Editing a minibinder against a bacterial DUF3850 protein

The target is a DUF3850 domain-containing protein from bacteria.

Target sequence: MSKTHHLKTDHDMFRAVIAGKKTCEIRFDDRGFKVGDTLILKETLYTGEEMKGSESMPLIYTGYEHMTKIKHILRGPVYGLMEGWVILSI

Starting minibinder: GSKKFTEKDVELVLKFAKKALEKAKKTGGSIVLQLDKKGRVVIVIGRSPEQLERILPRGGTPLIKLDPNIPPEEFEKKVREFFKKANQ

Backbone model:
């Protein structure tokens, strides 16, 4: 059975996906991604870099979401991608 | 939990919640403040009541819903009440 994964997505990367320019996700696989799984990308108002270094800064979701499916998985270590990391084609 | 939010934390959330309310107002929506599993404050901007209901996680963490037309004094009061509960 396929799973659904909810992923925080920085607003700039989210918009690149919606525009059809970004067709992949690079993630540490802490949840067992499989081909055919559904991704729900959840746009954040600020980037991870802007939020870095403070647990007191709130995480802000814009309310926009995008549903897509995993078509292919490249699993590290390979081509400089570290072990435990994946590139998910969407 | 065991982490305690400070006055500086409250002021920061008040600042960002105000910005989030302005964005929600543009579409006739509202915002929700809640805690995630790690105890981090999360703000969710809802563009409409229906959309907000669809995107919020089910299950009970402390949360408050704030409408964009809330008077400023009531807004701050509700946020501070949220933090009082979160610090218990």

All structures and binding effects described here come from computer prediction, not from experiments.

What happens with R40A, in the binder's second strand? Predicted affinity falls. The arginine hydrogen-bonds to the backbone of target M57 and rests against target L59. Alanine, short and without a side-chain donor, keeps neither contact, and gains elsewhere apparently do not compensate. The starting design remains the reference, the best so far, on which each step is built.

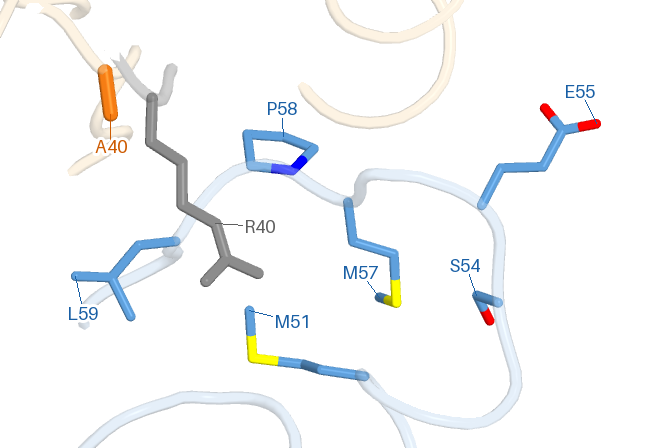
R40A near target M57, P58 and L59, with the old side chain gray, the new one orange and target residues blue. These views use one predicted model apiece and draw its polar contacts as dashes; the text goes by what most predictions agree on, which may be fewer bonds.

How does V41I+I45T fare in the same strand? It comes out far behind in the prediction, with no reliable placement on the target. In the reference, V41 and I45 form backbone hydrogen bonds with target L59 and Y61, while their side chains cover target P58, I60 and T62. Extra bulk at 41 or polarity at 45 could upset this strand pairing, but the step cannot separate them.

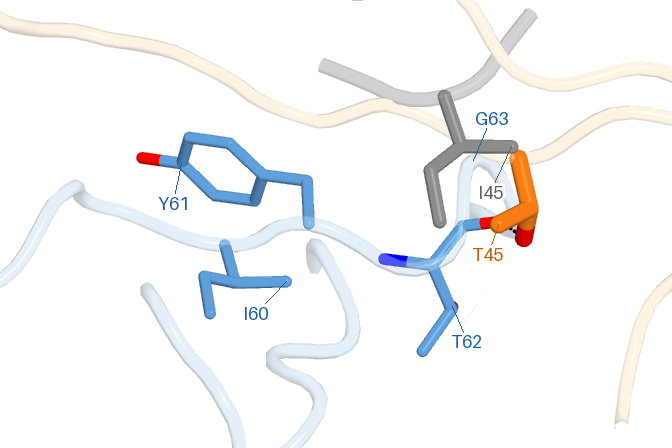
I45T beside target I60, Y61, T62 and G63.

What does R47L do in the loop after that strand? Computed binding goes down. Arginine donates a hydrogen bond to the backbone of target G63 and lies against target Y64. Leucine's side chain cannot hydrogen-bond and finds no lasting contact, which suggests that hydrophobicity alone is not enough here.

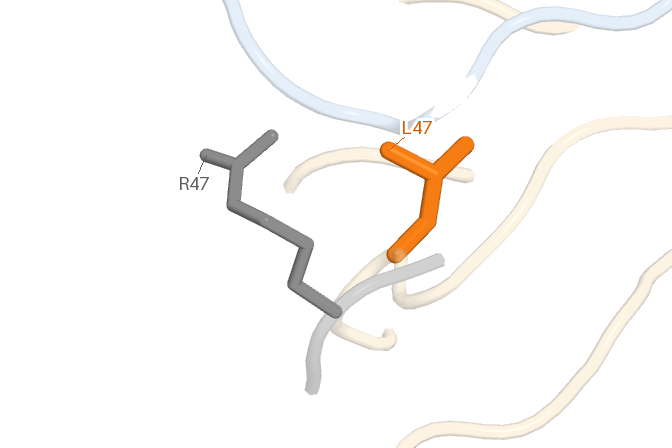
R47L, with the old binder overlaid on the new pose and no target residue near enough to draw.

And K3E+R47L? The pair is predicted to destabilize the complex severely, leaving no trustworthy pose. K3, near the binder's N-terminus, has no stable target contact to lose. The drop exceeds that of R47L alone, so the charge reversal may add harm, though the contacts do not show how.

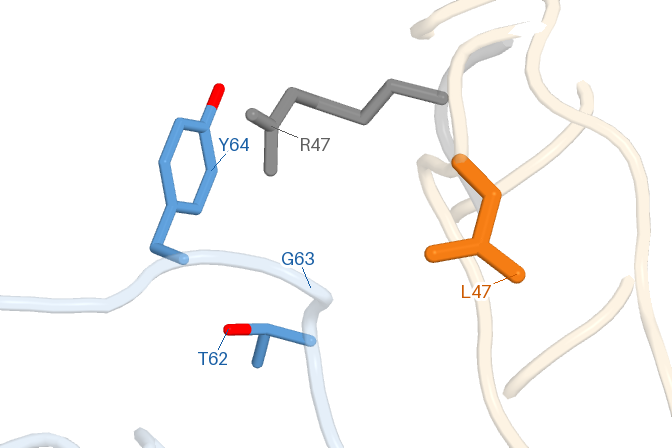
R47L near target T62, G63 and Y64.

What about R47N? Predicted affinity is about unchanged. Asparagine keeps the contact with target Y64 and hydrogen-bonds to the backbone of target T62 instead of G63. A neutral amide can apparently stand in for the charged arginine, but with no advantage it is not adopted.

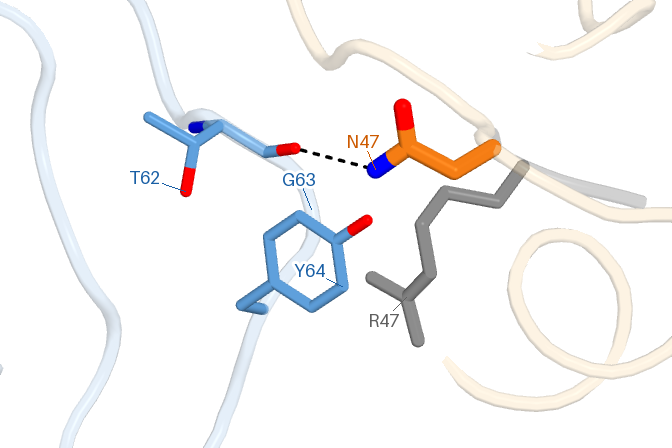
R47N alongside target T62, G63 and Y64.

Where does I45V leave the design? It comes out behind in the prediction. One carbon smaller, valine keeps the backbone bond to target Y61 and the contact with target T62 but no longer reaches target I60. Thinner hydrophobic cover may be the cost, although other designs lose that I60 contact without penalty.

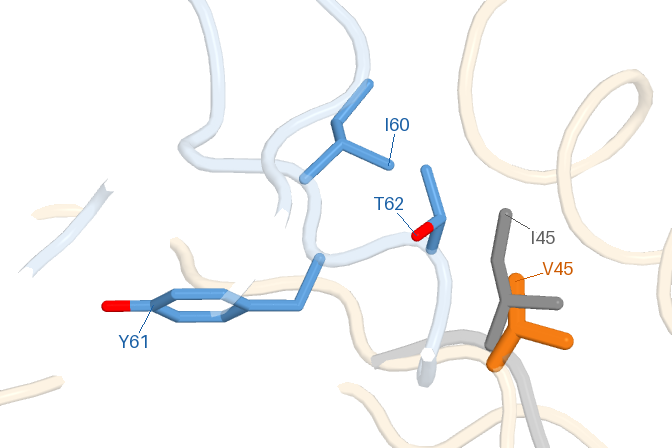
I45V facing target I60, Y61 and T62.

What follows from I55Y, in the binder's second helix? Computed binding stays about level. Isoleucine touches target G63 and E65; tyrosine also reaches target K42 and Y61 and hydrogen-bonds to E65. Binder R54 gains a salt bridge to that glutamate, while binder Q51 loses its bond to the G63 backbone. The changes may offset one another, and the reference stands.

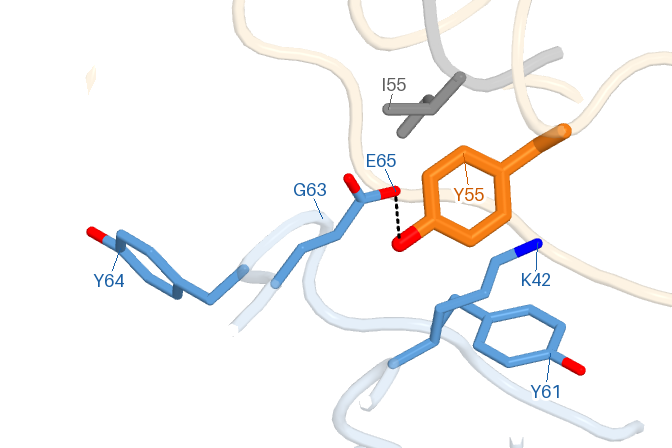
I55Y among target K42, Y61, G63 and E65, with the old binder overlaid on the new pose.

How does I45M compare? The prediction is essentially a tie. Methionine preserves the strand pairing and the contacts with target I60 and T62, and adds packing against target Y61, though binder R47 loses its hydrogen bond. The site seems to accept a long, flexible nonpolar chain without rewarding it, so I45 stays.

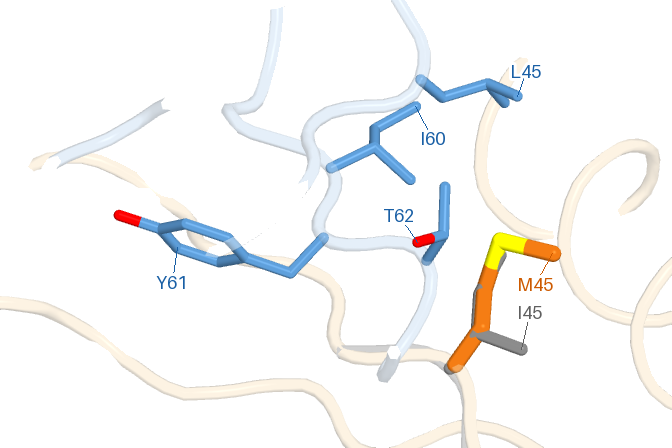
I45M next to target L45, I60, Y61 and T62.

What is the effect of G1M+R40K? Predicted affinity holds steady, and neither edit is kept. The binder's first residue makes no lasting target contact in either form. Lysine at 40 retains the bond to the backbone of target M57, adds one to that of target E55, and leans on target P58 rather than L59. Unlike alanine, it offers a long chain with a donor at the tip, probably what this position needs.

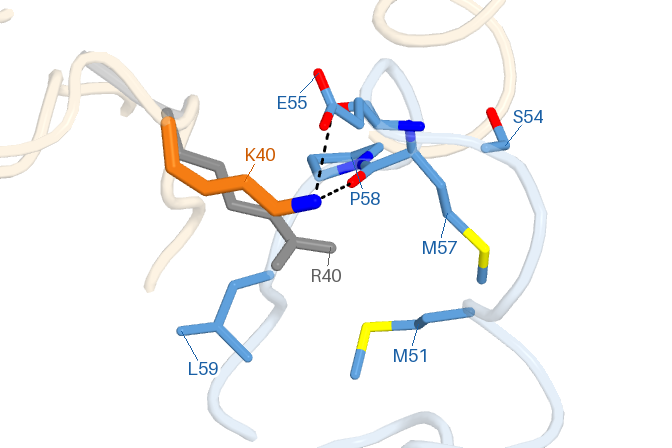
R40K near target E55, M57, P58 and L59.

What comes of K23Y+R40K? The pair comes out ahead in the prediction and becomes the reference. In the binder's first helix, K23 touches only target L45, whereas the tyrosine ring spreads across target L45, T62 and Y64. K40 reproduces the arginine's contacts. Binder A20 now meets target I60 as I45 leaves it, and R47 shifts its bond to the backbone of target T62. The broader aromatic packing is a plausible source of the gain, but K23Y is never tried alone.

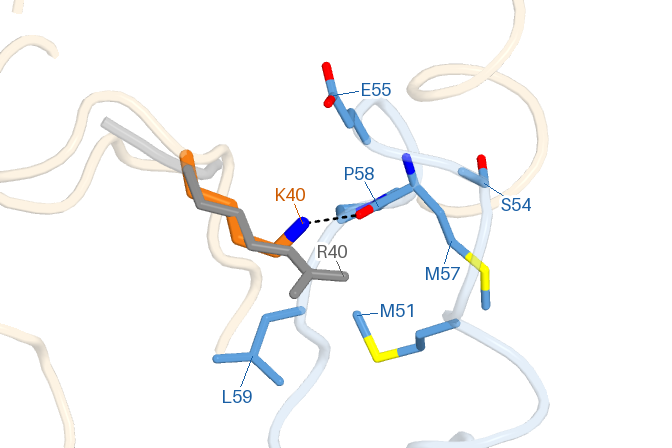
R40K with target M57, P58 and L59.

What does K3Y change? Computed binding barely moves. In the current reference, K3 only grazes target S56, and tyrosine makes no persistent contact. The ring seems to have nothing to settle against at this fringe of the interface, and it is not carried forward.

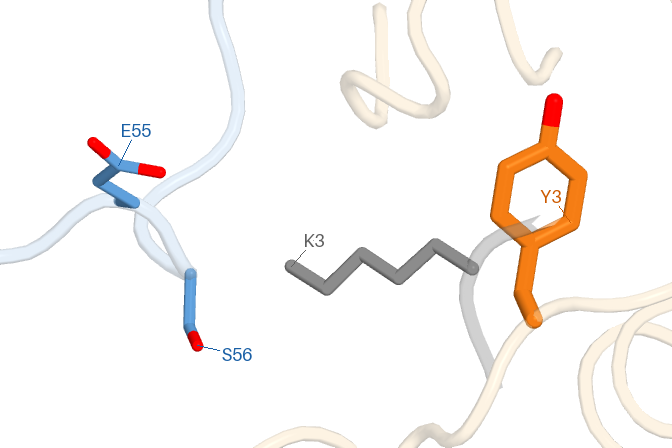
K3Y near target E55 and S56.

How does L12V, in the first helix, turn out? It is predicted to stabilize the complex and joins the reference. Leucine touches target S56 and M57, while valine touches only S56. A smaller side chain might let the helix sit more comfortably against this target loop, but the contacts themselves do not explain the gain.

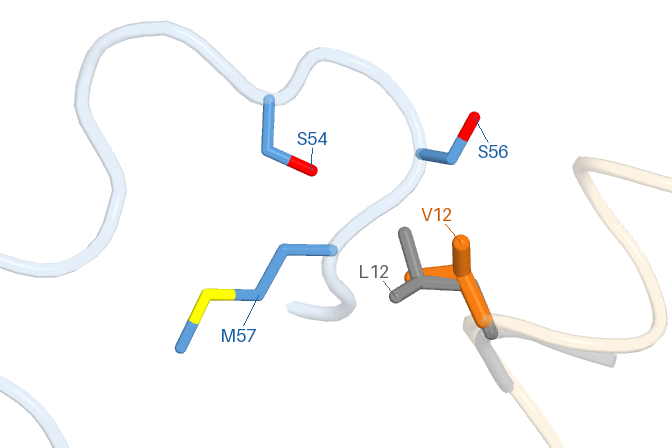
L12V beside target S54, S56 and M57.

What happens with F16D+I45M? Predicted affinity falls sharply, and the binder has no dependable pose. F16, in the first helix, normally nestles against target Y46, M57 and P58, and aspartate would put a small charged group on that largely nonpolar patch. Since I45M alone was tolerated on the earlier reference, F16D is the likelier cause.

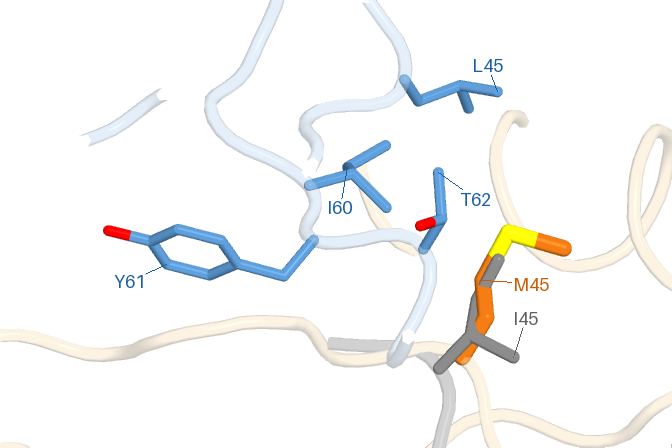
I45M near target L45, I60, Y61 and T62.

What about I31L+R47L? Computed binding goes down. Position 31, in the binder's first strand, has no consistent target contact with either side chain. Leucine at 47 gives up the bond to the backbone of target T62 and the packing on target Y64, echoing R47L alone, although an internal effect of I31L cannot be excluded.

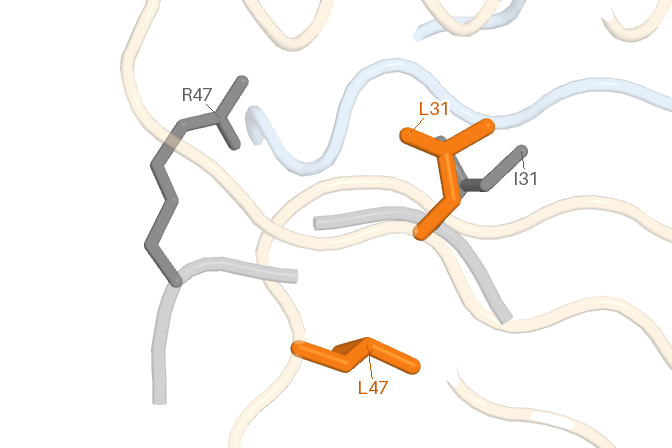
R47L and I31L, with the old binder overlaid on the new pose and no target residue within drawing range.

How does F16Y+I55F fare? Predicted affinity rises, and both edits enter the reference. Y16 keeps the aromatic contacts with target Y46, M57 and P58. I55 has no stable contact in the preceding reference, but phenylalanine lies against target K42, Y61, G63 and E65. Neighboring binder R54 gains a backbone hydrogen bond to target K42 and a salt bridge to E65, while binder Q51 loses its bond to target G63. The new contacts cluster around 55, yet I55Y made similar ones without a gain, so neither edit can take sole credit.

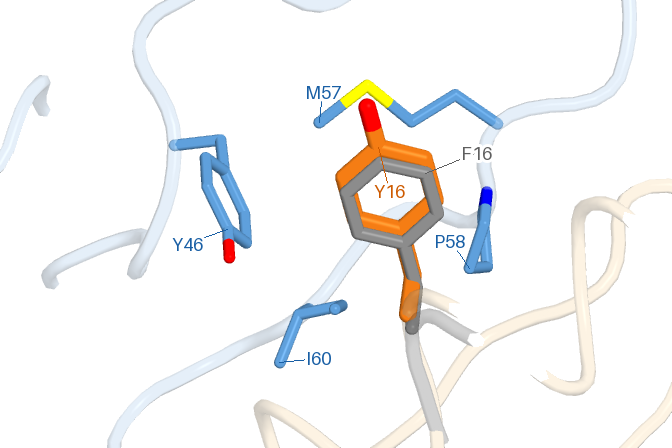
F16Y against target Y46, M57, P58 and I60.

What does R47S do? It is predicted to destabilize the complex and is not kept. Serine loses both the bond to the backbone of target T62 and the contact with target Y64, even as binder I45 and Q51 recover earlier contacts. Though polar, it is probably too short to reach where arginine and asparagine do.

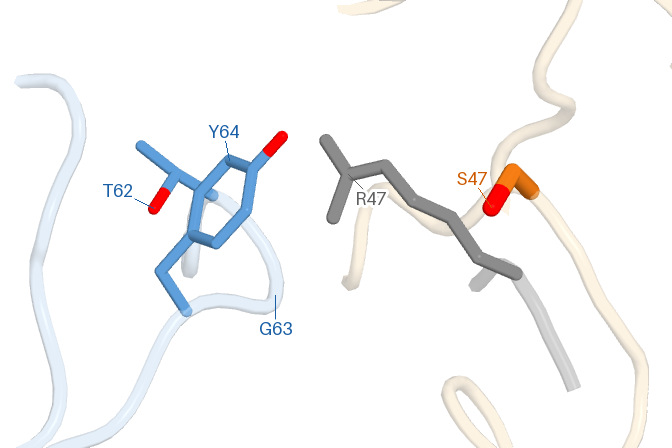
R47S near target T62, G63 and Y64.

The best design overall carries L12V+F16Y+K23Y+R40K+I55F. It comes out far ahead of the start in the prediction, with a confidently modelled interface.

Final sequence: GSKKFTEKDVEVVLKYAKKALEYAKKTGGSIVLQLDKKGKVVIVIGRSPEQLERFLPRGGTPLIKLDPNIPPEEFEKKVREFFKKANQ

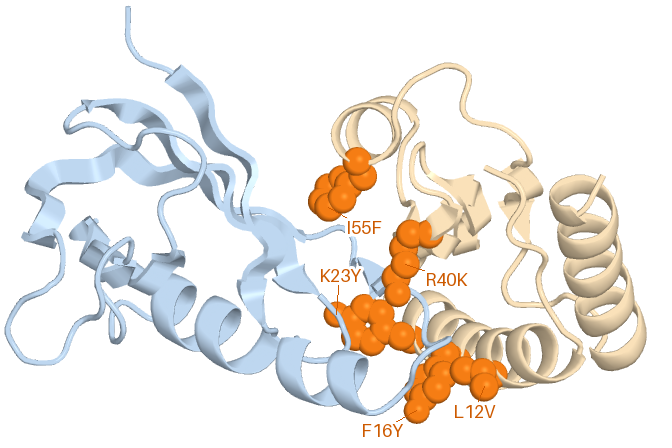
The whole final complex, with the target pale blue, the binder pale orange and side chains that differ from the start as orange spheres.

So what does this target want from a binder? The predictions favor a strand that pairs with target L59 and Y61 through the backbones of binder 41, 43 and 45, with nonpolar side chains from 41 through 45. Isoleucine or methionine suits 45 better than valine. Flanking that strand, they favor side chains that can reach and hydrogen-bond to the target backbone: lysine or arginine at 40, and arginine or asparagine at 47.

On the binder's first helix, the favored design has D9 and a compact valine at 12 against target S56, an aromatic ring at 16 over target Y46, M57 and P58, and tyrosine at 23 across target L45, T62 and Y64. On the second helix, it has phenylalanine at 55 against target K42 and Y61, with R54 pairing with target E65. The residues at 16, 23 and 55 show their benefit only in paired edits.

The predictions argue against alanine at 40, leucine or serine at 47, the combinations V41I+I45T and K3E+R47L, and probably a negative charge at 16. Larger side chains at the binder's N-terminus bring no computed benefit.